Client: What is the target, and where does the binder sit?

Consultant: It is a Thermoproteaceae protein containing the N-terminal domain of a PadR transcription regulator. The site spans a helical surface and the neighbouring strands and loops. All structures and outcomes here are computed, not measured.

Client: The target sequence is: MRAYQRFKRCIGQGNLWLYVVSILNRRGPLHGYAIIQELRRLGFNVSSVYGYVLLKRMVADGVLVEVEEGGKKLYAPSERAVENFKKALEELQTLLRQLS

The starting minibinder, 94 residues long, is: SGEVERLLDRIAAILMQEDPDMEEVVDLLERAARIAGRRRALRAIRRLRRLVRAGRISTAVFKEISGPFLMALDFYPGDDSPVDEDIERKLDAQ

Computed backbone of the complex, before any changes:
Amino acid sequence: MRAYQRFKRCIGQGNLWLYVVSILNRRGPLHGYAIIQELRRLGFNVSSVYGYVLLKRMVADGVLVEVEEGGKKLYAPSERAVENFKKALEELQTLLRQLS
Amino acid sequence: SGEVERLLDRIAAILMQEDPDMEEVVDLLERAARIAGRRRALRAIRRLRRLVRAGRISTAVFKEISGPFLMALDFYPGDDSPVDEDIERKLDAQ
Repeated sequence: MRAYQRFKRCIGQGNLWLYVVSILNRRGPLHGYAIIQELRRLGFNVSSVYGYVLLKRMVADGVLVEVEEGGKKLYAPSERAVENFKKALEELQTLLRQLS
Repeated sequence: SGEVERLLDRIAAILMQEDPDMEEVVDLLERAARIAGRRRALRAIRRLRRLVRAGRISTAVFKEISGPFLMALDFYPGDDSPVDEDIERKLDAQ
């Protein structure tokens, strides 16, 4: 059913930033390859090329910041992304209550 | 740096195409790896070039092997990384 597929995209592939921020909140700053591997572990179909583009866009959009540690480029969520992630979870919880 | 990042962005754009020019990708990867001083990646890129020239690699497999170099060359400036090991494992499987 197309409506259900649209819903699945909204809570998953269409909003991967939610999962990236969640991963980084749990694990601290990570290099891009580790983030992509975590997304794959969650079941998302993320190629290395798409993952590269996705992470660069998240930096440009202010979702992620680049952090250098020990000569490695790592990613962390911006303060705004952490705040918006918390709001999104609260909104999802409210929606779940409203629909049940 | 800036030049490596610009090369990687160009490589990513080419790899998003349905039928990317494999020799162009390999040439750009080699150039990026040389600038970044990544000897281990250079050896792997030369292995990938041999597969391309031998005609032994599909577009899907080429993208699977070449794409991780974007992570290796942008995110891991040294020669000792899990990305390099994964790339070598994929090449060994060919």

How do they meet?

Consultant: The binder's first and fourth helices cover target Val49 and Tyr52, with salt bridges to target Lys56 and Lys73 alongside. The following loop reaches target His31 and Lys72, and the fifth helix rests against target Tyr33. Each mutation is made in the binder, on the best design so far.

Client: What does Ala12Val do?

Consultant: This variant is predicted to bind worse. Both residues touch target Tyr52 from the first helix, but with valine, binder Leu8 loses its contact with that tyrosine and Asp9 its hydrogen bond. The branched side chain may disturb the local fit, despite new contacts elsewhere.

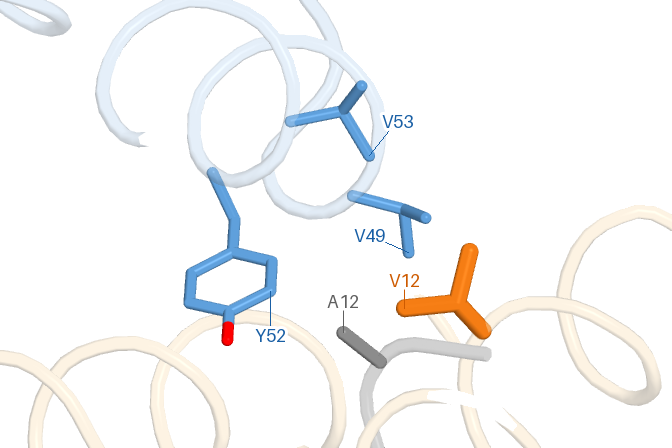
Ala12Val, with the old side chain gray, the new one orange, and target Val49, Tyr52 and Val53 blue. Only one of the repeated predictions is pictured each time, with dashes for its possible hydrogen bonds; some don't hold up in repeat predictions, and the text doesn't count them.

Client: And Leu15Pro?

Consultant: Computed binding goes down. Leu15 lies against target Val49; proline loses that contact, as does binder Met16. Proline lacks the backbone hydrogen that helices rely on, so it probably distorts the first helix too.

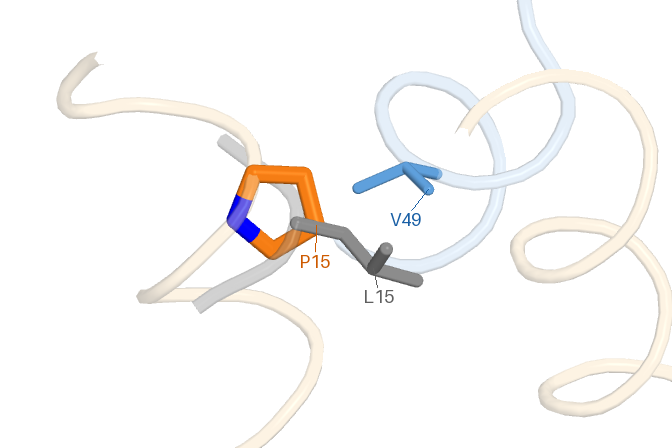
Leu15Pro beside target Val49.

Client: What about Phe75Leu?

Consultant: It is predicted to be neutral, so phenylalanine stays. At the end of the fourth helix, the ring touches target Gly32 and Tyr75. Leucine instead meets target Lys73 and forms a backbone hydrogen bond with it, apparently an even trade.

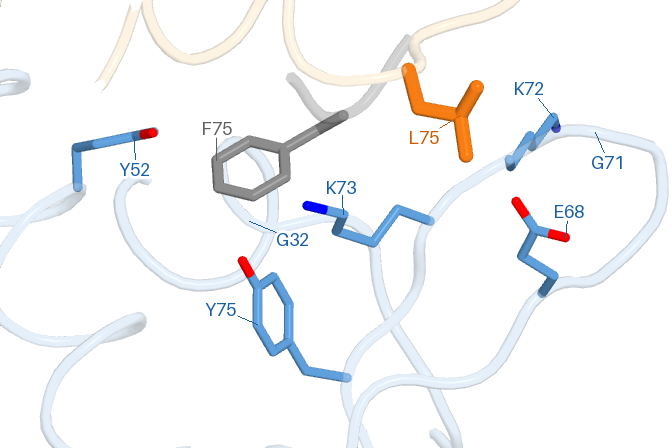
Phe75Leu with target Gly32, Lys73 and Tyr75.

Client: How does Gly67Ala fare?

Consultant: Predicted affinity is lower. Gly67, in the fourth helix, only grazes target Ser48 and Val49. Alanine presses against both, while binder Met71 loses touch with target Gly51. Even a methyl group may hinder the helix's close approach.

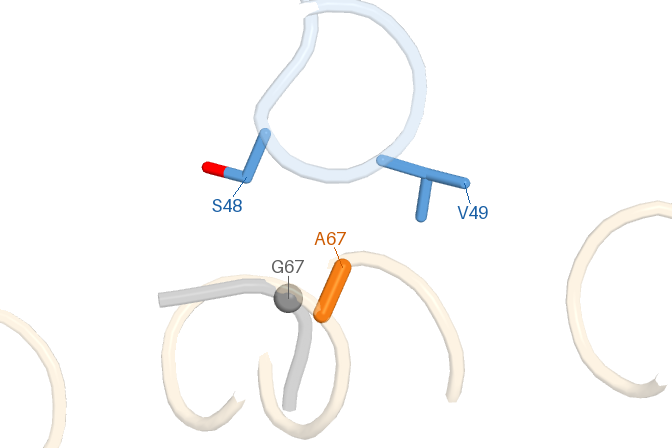
Gly67Ala facing target Ser48 and Val49.

Client: What happens with Phe75Trp?

Consultant: Computed binding is about the same, and the mutation is not kept. The larger ring exchanges target Gly32 and Tyr75 for His31 and Lys72, and binder Asp9 gains a salt bridge to target Lys56, with no net benefit.

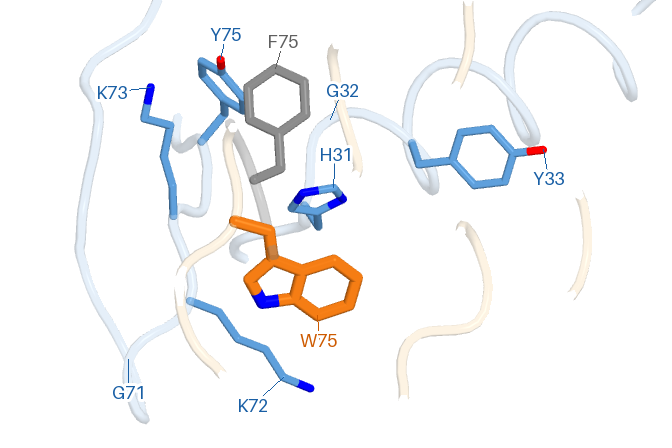
Phe75Trp among target His31, Gly32, Lys72 and Tyr75.

Client: And Phe75Val?

Consultant: It is predicted to be harmless, though the starting design remains the best so far. Valine gives up the ring's contacts and merely brushes target His31 and Lys73, which suggests that phenylalanine contributes little overall.

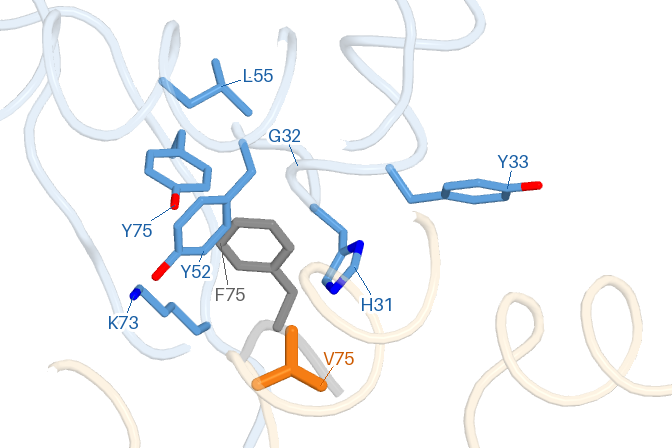
Phe75Val near target His31, Gly32, Lys73 and Tyr75.

Client: What does Pro68Leu do?

Consultant: This variant is predicted to bind better and becomes the best design so far. Proline touches target Ser48, while leucine also reaches Tyr33. Binder Glu64 gains a salt bridge to target Arg40 and hydrogen bonds with Ser48, although binder Glu5, Leu8 and Asp9 lose interactions. Leucine's reach and a more regular fourth helix could both contribute.

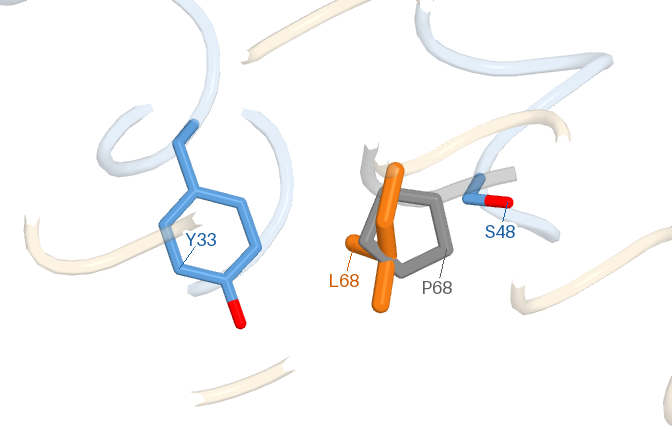
Pro68Leu beside target Tyr33 and Ser48.

Client: How about Glu64Asp?

Consultant: Predicted affinity is essentially unchanged, and Glu64 stays. The shorter aspartate loses the salt bridge to target Arg40 but retains some hydrogen bonding with target Ser48, so that bridge seems dispensable.

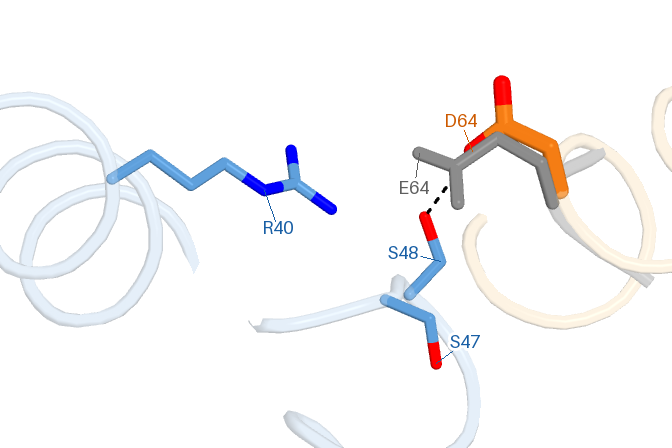
Glu64Asp with target Arg40, Ser47 and Ser48.

Client: And Gly67Tyr?

Consultant: It is predicted to be strongly deleterious. Where glycine made little contact, tyrosine meets target Ser48, Val49 and Tyr52. The binder shifts, and its Ala12, Leu15 and Met16 lose their hold on target Tyr52 and Val49. As with alanine, there appears to be too little room for a side chain.

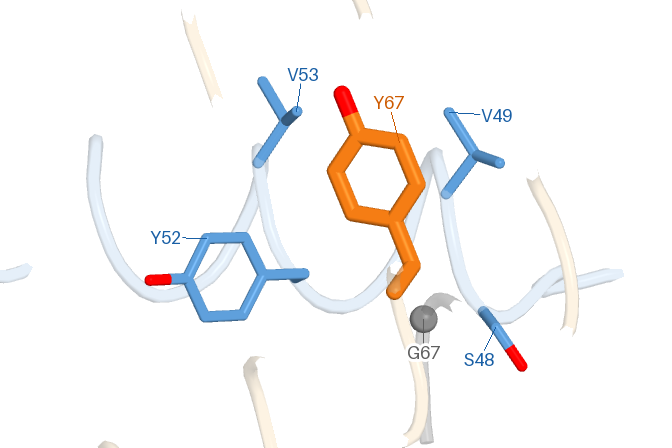
Gly67Tyr facing target Ser48, Val49, Tyr52 and Val53.

Client: What comes of Phe75Glu?

Consultant: Computed binding goes up, and the mutation is carried forward with Leu68. Before the change, phenylalanine touches target Gly32, Tyr52, Leu55 and Tyr75. Glutamate lies against target His31 and Gly32, keeps a backbone hydrogen bond with Lys73, and adds hydrogen bonds to the backbone of Gly32 and Tyr33. Those residues begin a target helix, where free amide groups suit a negative charge. That probably outweighs the contacts lost by binder Met71, Asp74 and Tyr76.

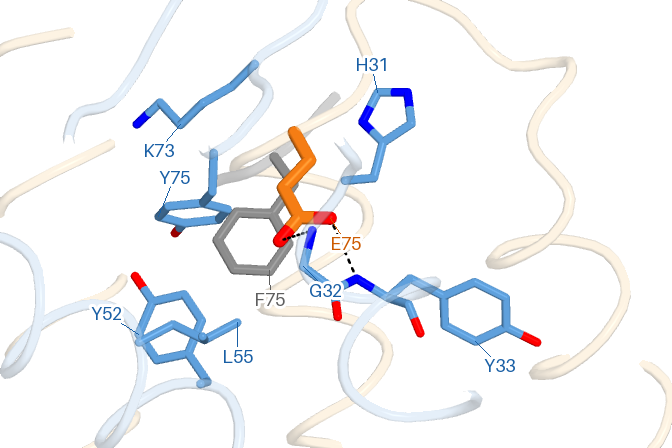
Phe75Glu among target His31, Gly32, Tyr33 and Lys73.

Client: What about Val83Leu?

Consultant: It is predicted to be harmful. Either residue touches target Tyr33 from the fifth helix, but with leucine, binder Glu75 loses its contact with target Gly32 and its hydrogen bond to the Tyr33 backbone. Leucine's shape may unsettle that arrangement, despite some added packing elsewhere.

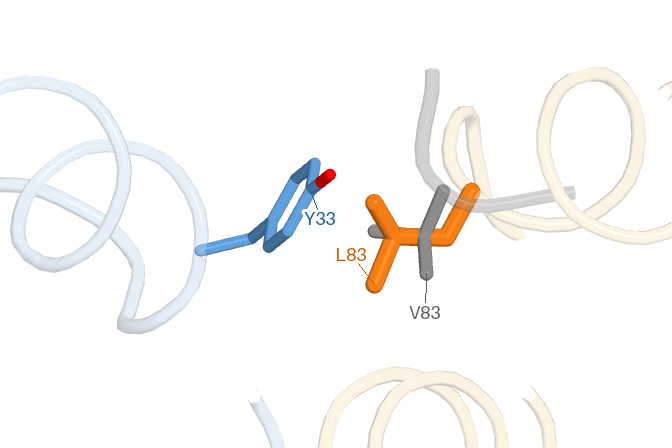
Val83Leu beside target Tyr33.

Client: How does Leu8Lys fare?

Consultant: It is predicted to be neutral and is not adopted. Leu8 by now only skims target Tyr52, so there seems little to lose. Lysine comes near the likewise positive target Lys73 without evident cost, and binder Met71 gains contact with target Ile36.

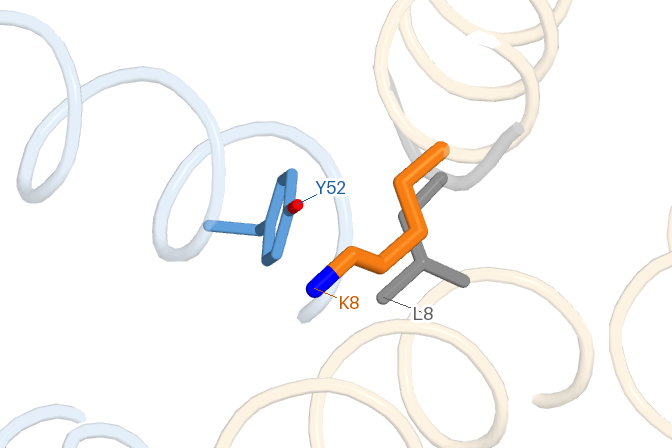
Leu8Lys near target Tyr52.

Client: And Ala60Lys?

Consultant: Computed binding holds level, so alanine stays. Although this position is in the fourth helix, neither residue makes lasting contact with the target.

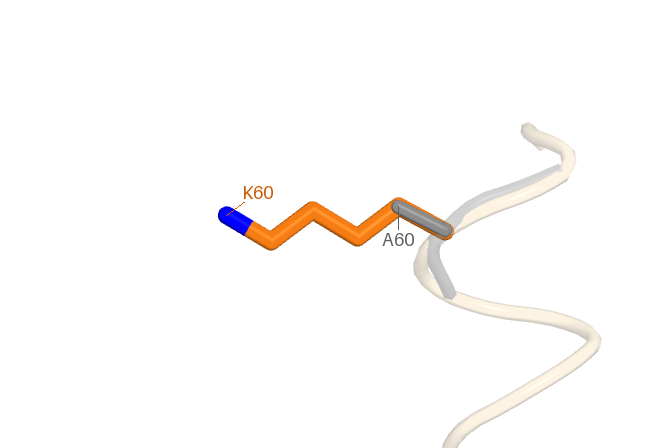
Ala60Lys, with no target residue close enough to be drawn.

Client: What does Met71Thr do?

Consultant: Predicted affinity is about the same, and methionine is retained. Met71 touches target Tyr33 and Ser48, whereas threonine reaches only Tyr33. A long side chain appears optional here.

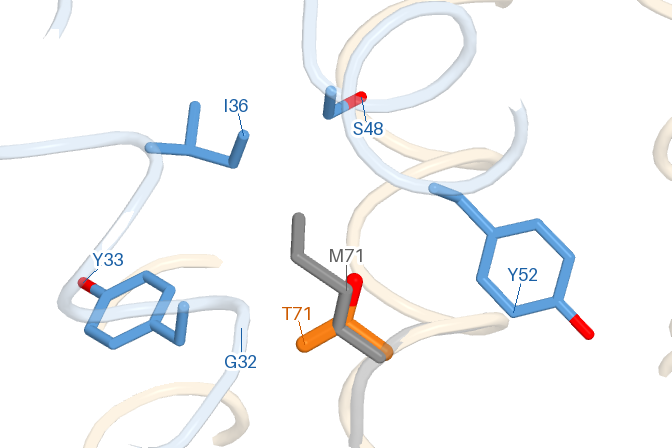
Met71Thr with target Tyr33, Ile36 and Ser48.

Client: What happens with Asp74Leu?

Consultant: It is predicted to be harmless, but is not carried forward. Leucine preserves the packing against target Tyr52 and Lys73 while losing the salt bridges to Lys56 and Lys73. Compensation may come from removing aspartate's charge near target Glu66, or from binder Glu5 and Asp9 regaining their bonds to target Lys56 and Tyr52, though Glu5 then approaches Glu66 itself.

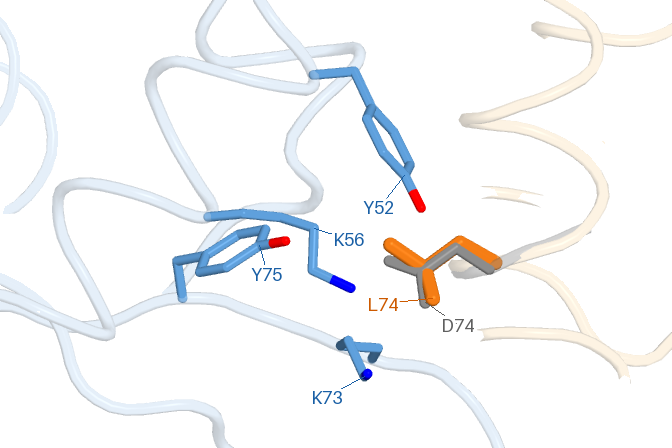
Asp74Leu among target Tyr52, Lys56 and Lys73.

Client: And Glu75Tyr?

Consultant: This variant is predicted to bind worse. Tyrosine touches target His31 and Lys73, and its backbone bonds to His31, but glutamate's hydrogen bonds to target Gly32 and Tyr33 are gone. This supports the idea that the site prefers a carboxylate to a ring.

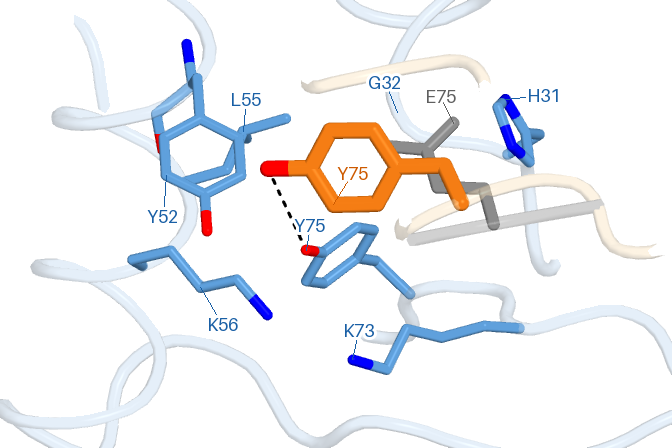
Glu75Tyr near target His31, Gly32 and Lys73.

Client: How about Arg38Asp?

Consultant: The charge reversal is predicted to be neutral, and arginine stays. The position lies in a binder loop where neither residue steadily engages the target.

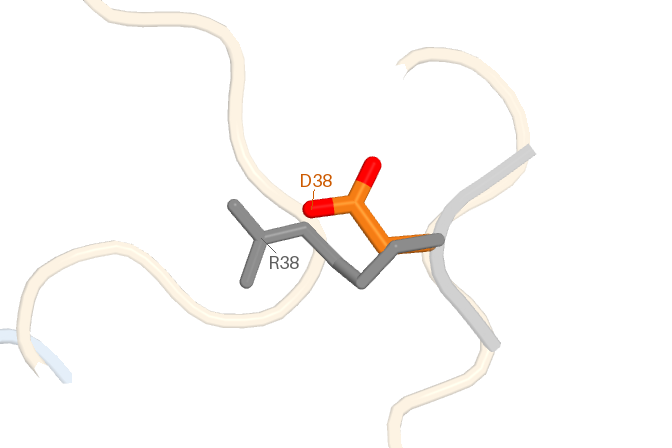
Arg38Asp, with no target residue near enough to show.

Client: What does Val83Ile do?

Consultant: Computed binding hardly changes, so valine remains. Isoleucine still touches target Tyr33, and binder Tyr76 gains a hydrogen bond to target His31 and contact with Lys72. Unlike leucine, isoleucine branches where valine does, which may be why binder Glu75 keeps its bonds.

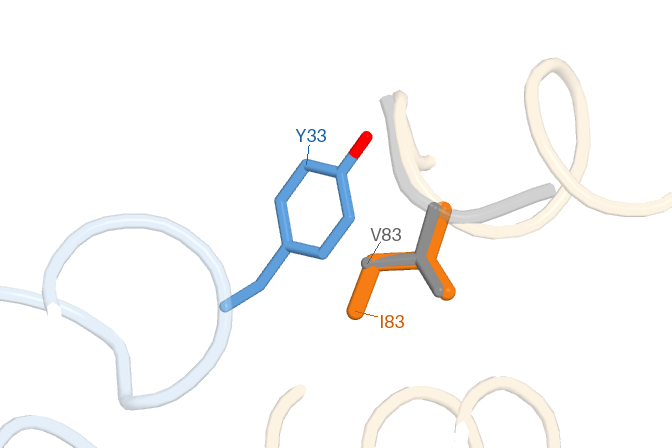
Val83Ile beside target Tyr33.

Client: Which design is best overall?

Consultant: The one carrying Pro68Leu and Phe75Glu. It is predicted to bind far better than the start, and its interface is modelled with confidence. Its sequence is: SGEVERLLDRIAAILMQEDPDMEEVVDLLERAARIAGRRRALRAIRRLRRLVRAGRISTAVFKEISGLFLMALDEYPGDDSPVDEDIERKLDAQ

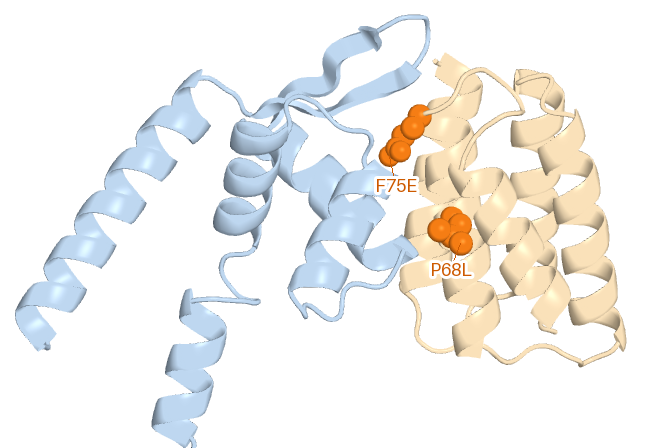
The final complex, with the target pale blue, the binder pale orange, and the side chains from Pro68Leu and Phe75Glu as orange spheres.

Client: So what does this target want from a binder?

Consultant: The predictions favor an interface built around the binder's fourth helix: glutamate at 75 to bond with the backbone of target Gly32 and Tyr33, leucine at 68 against target Tyr33 and Ser48, and glycine at 67 for a close approach. On one side, a small Ala12 and hydrophobic Leu15, Met16 and Leu70 cover target Val49, Tyr52 and Val53. On the other, valine or isoleucine at 83 joins Asp86 against target Tyr33.

The salt bridges from binder positions 64 and 74 and the long side chain at 71 each look replaceable. The predictions disfavor added bulk at 12 and especially 67, proline at 15 or 68, leucine at 83, and an aromatic ring in place of Glu75.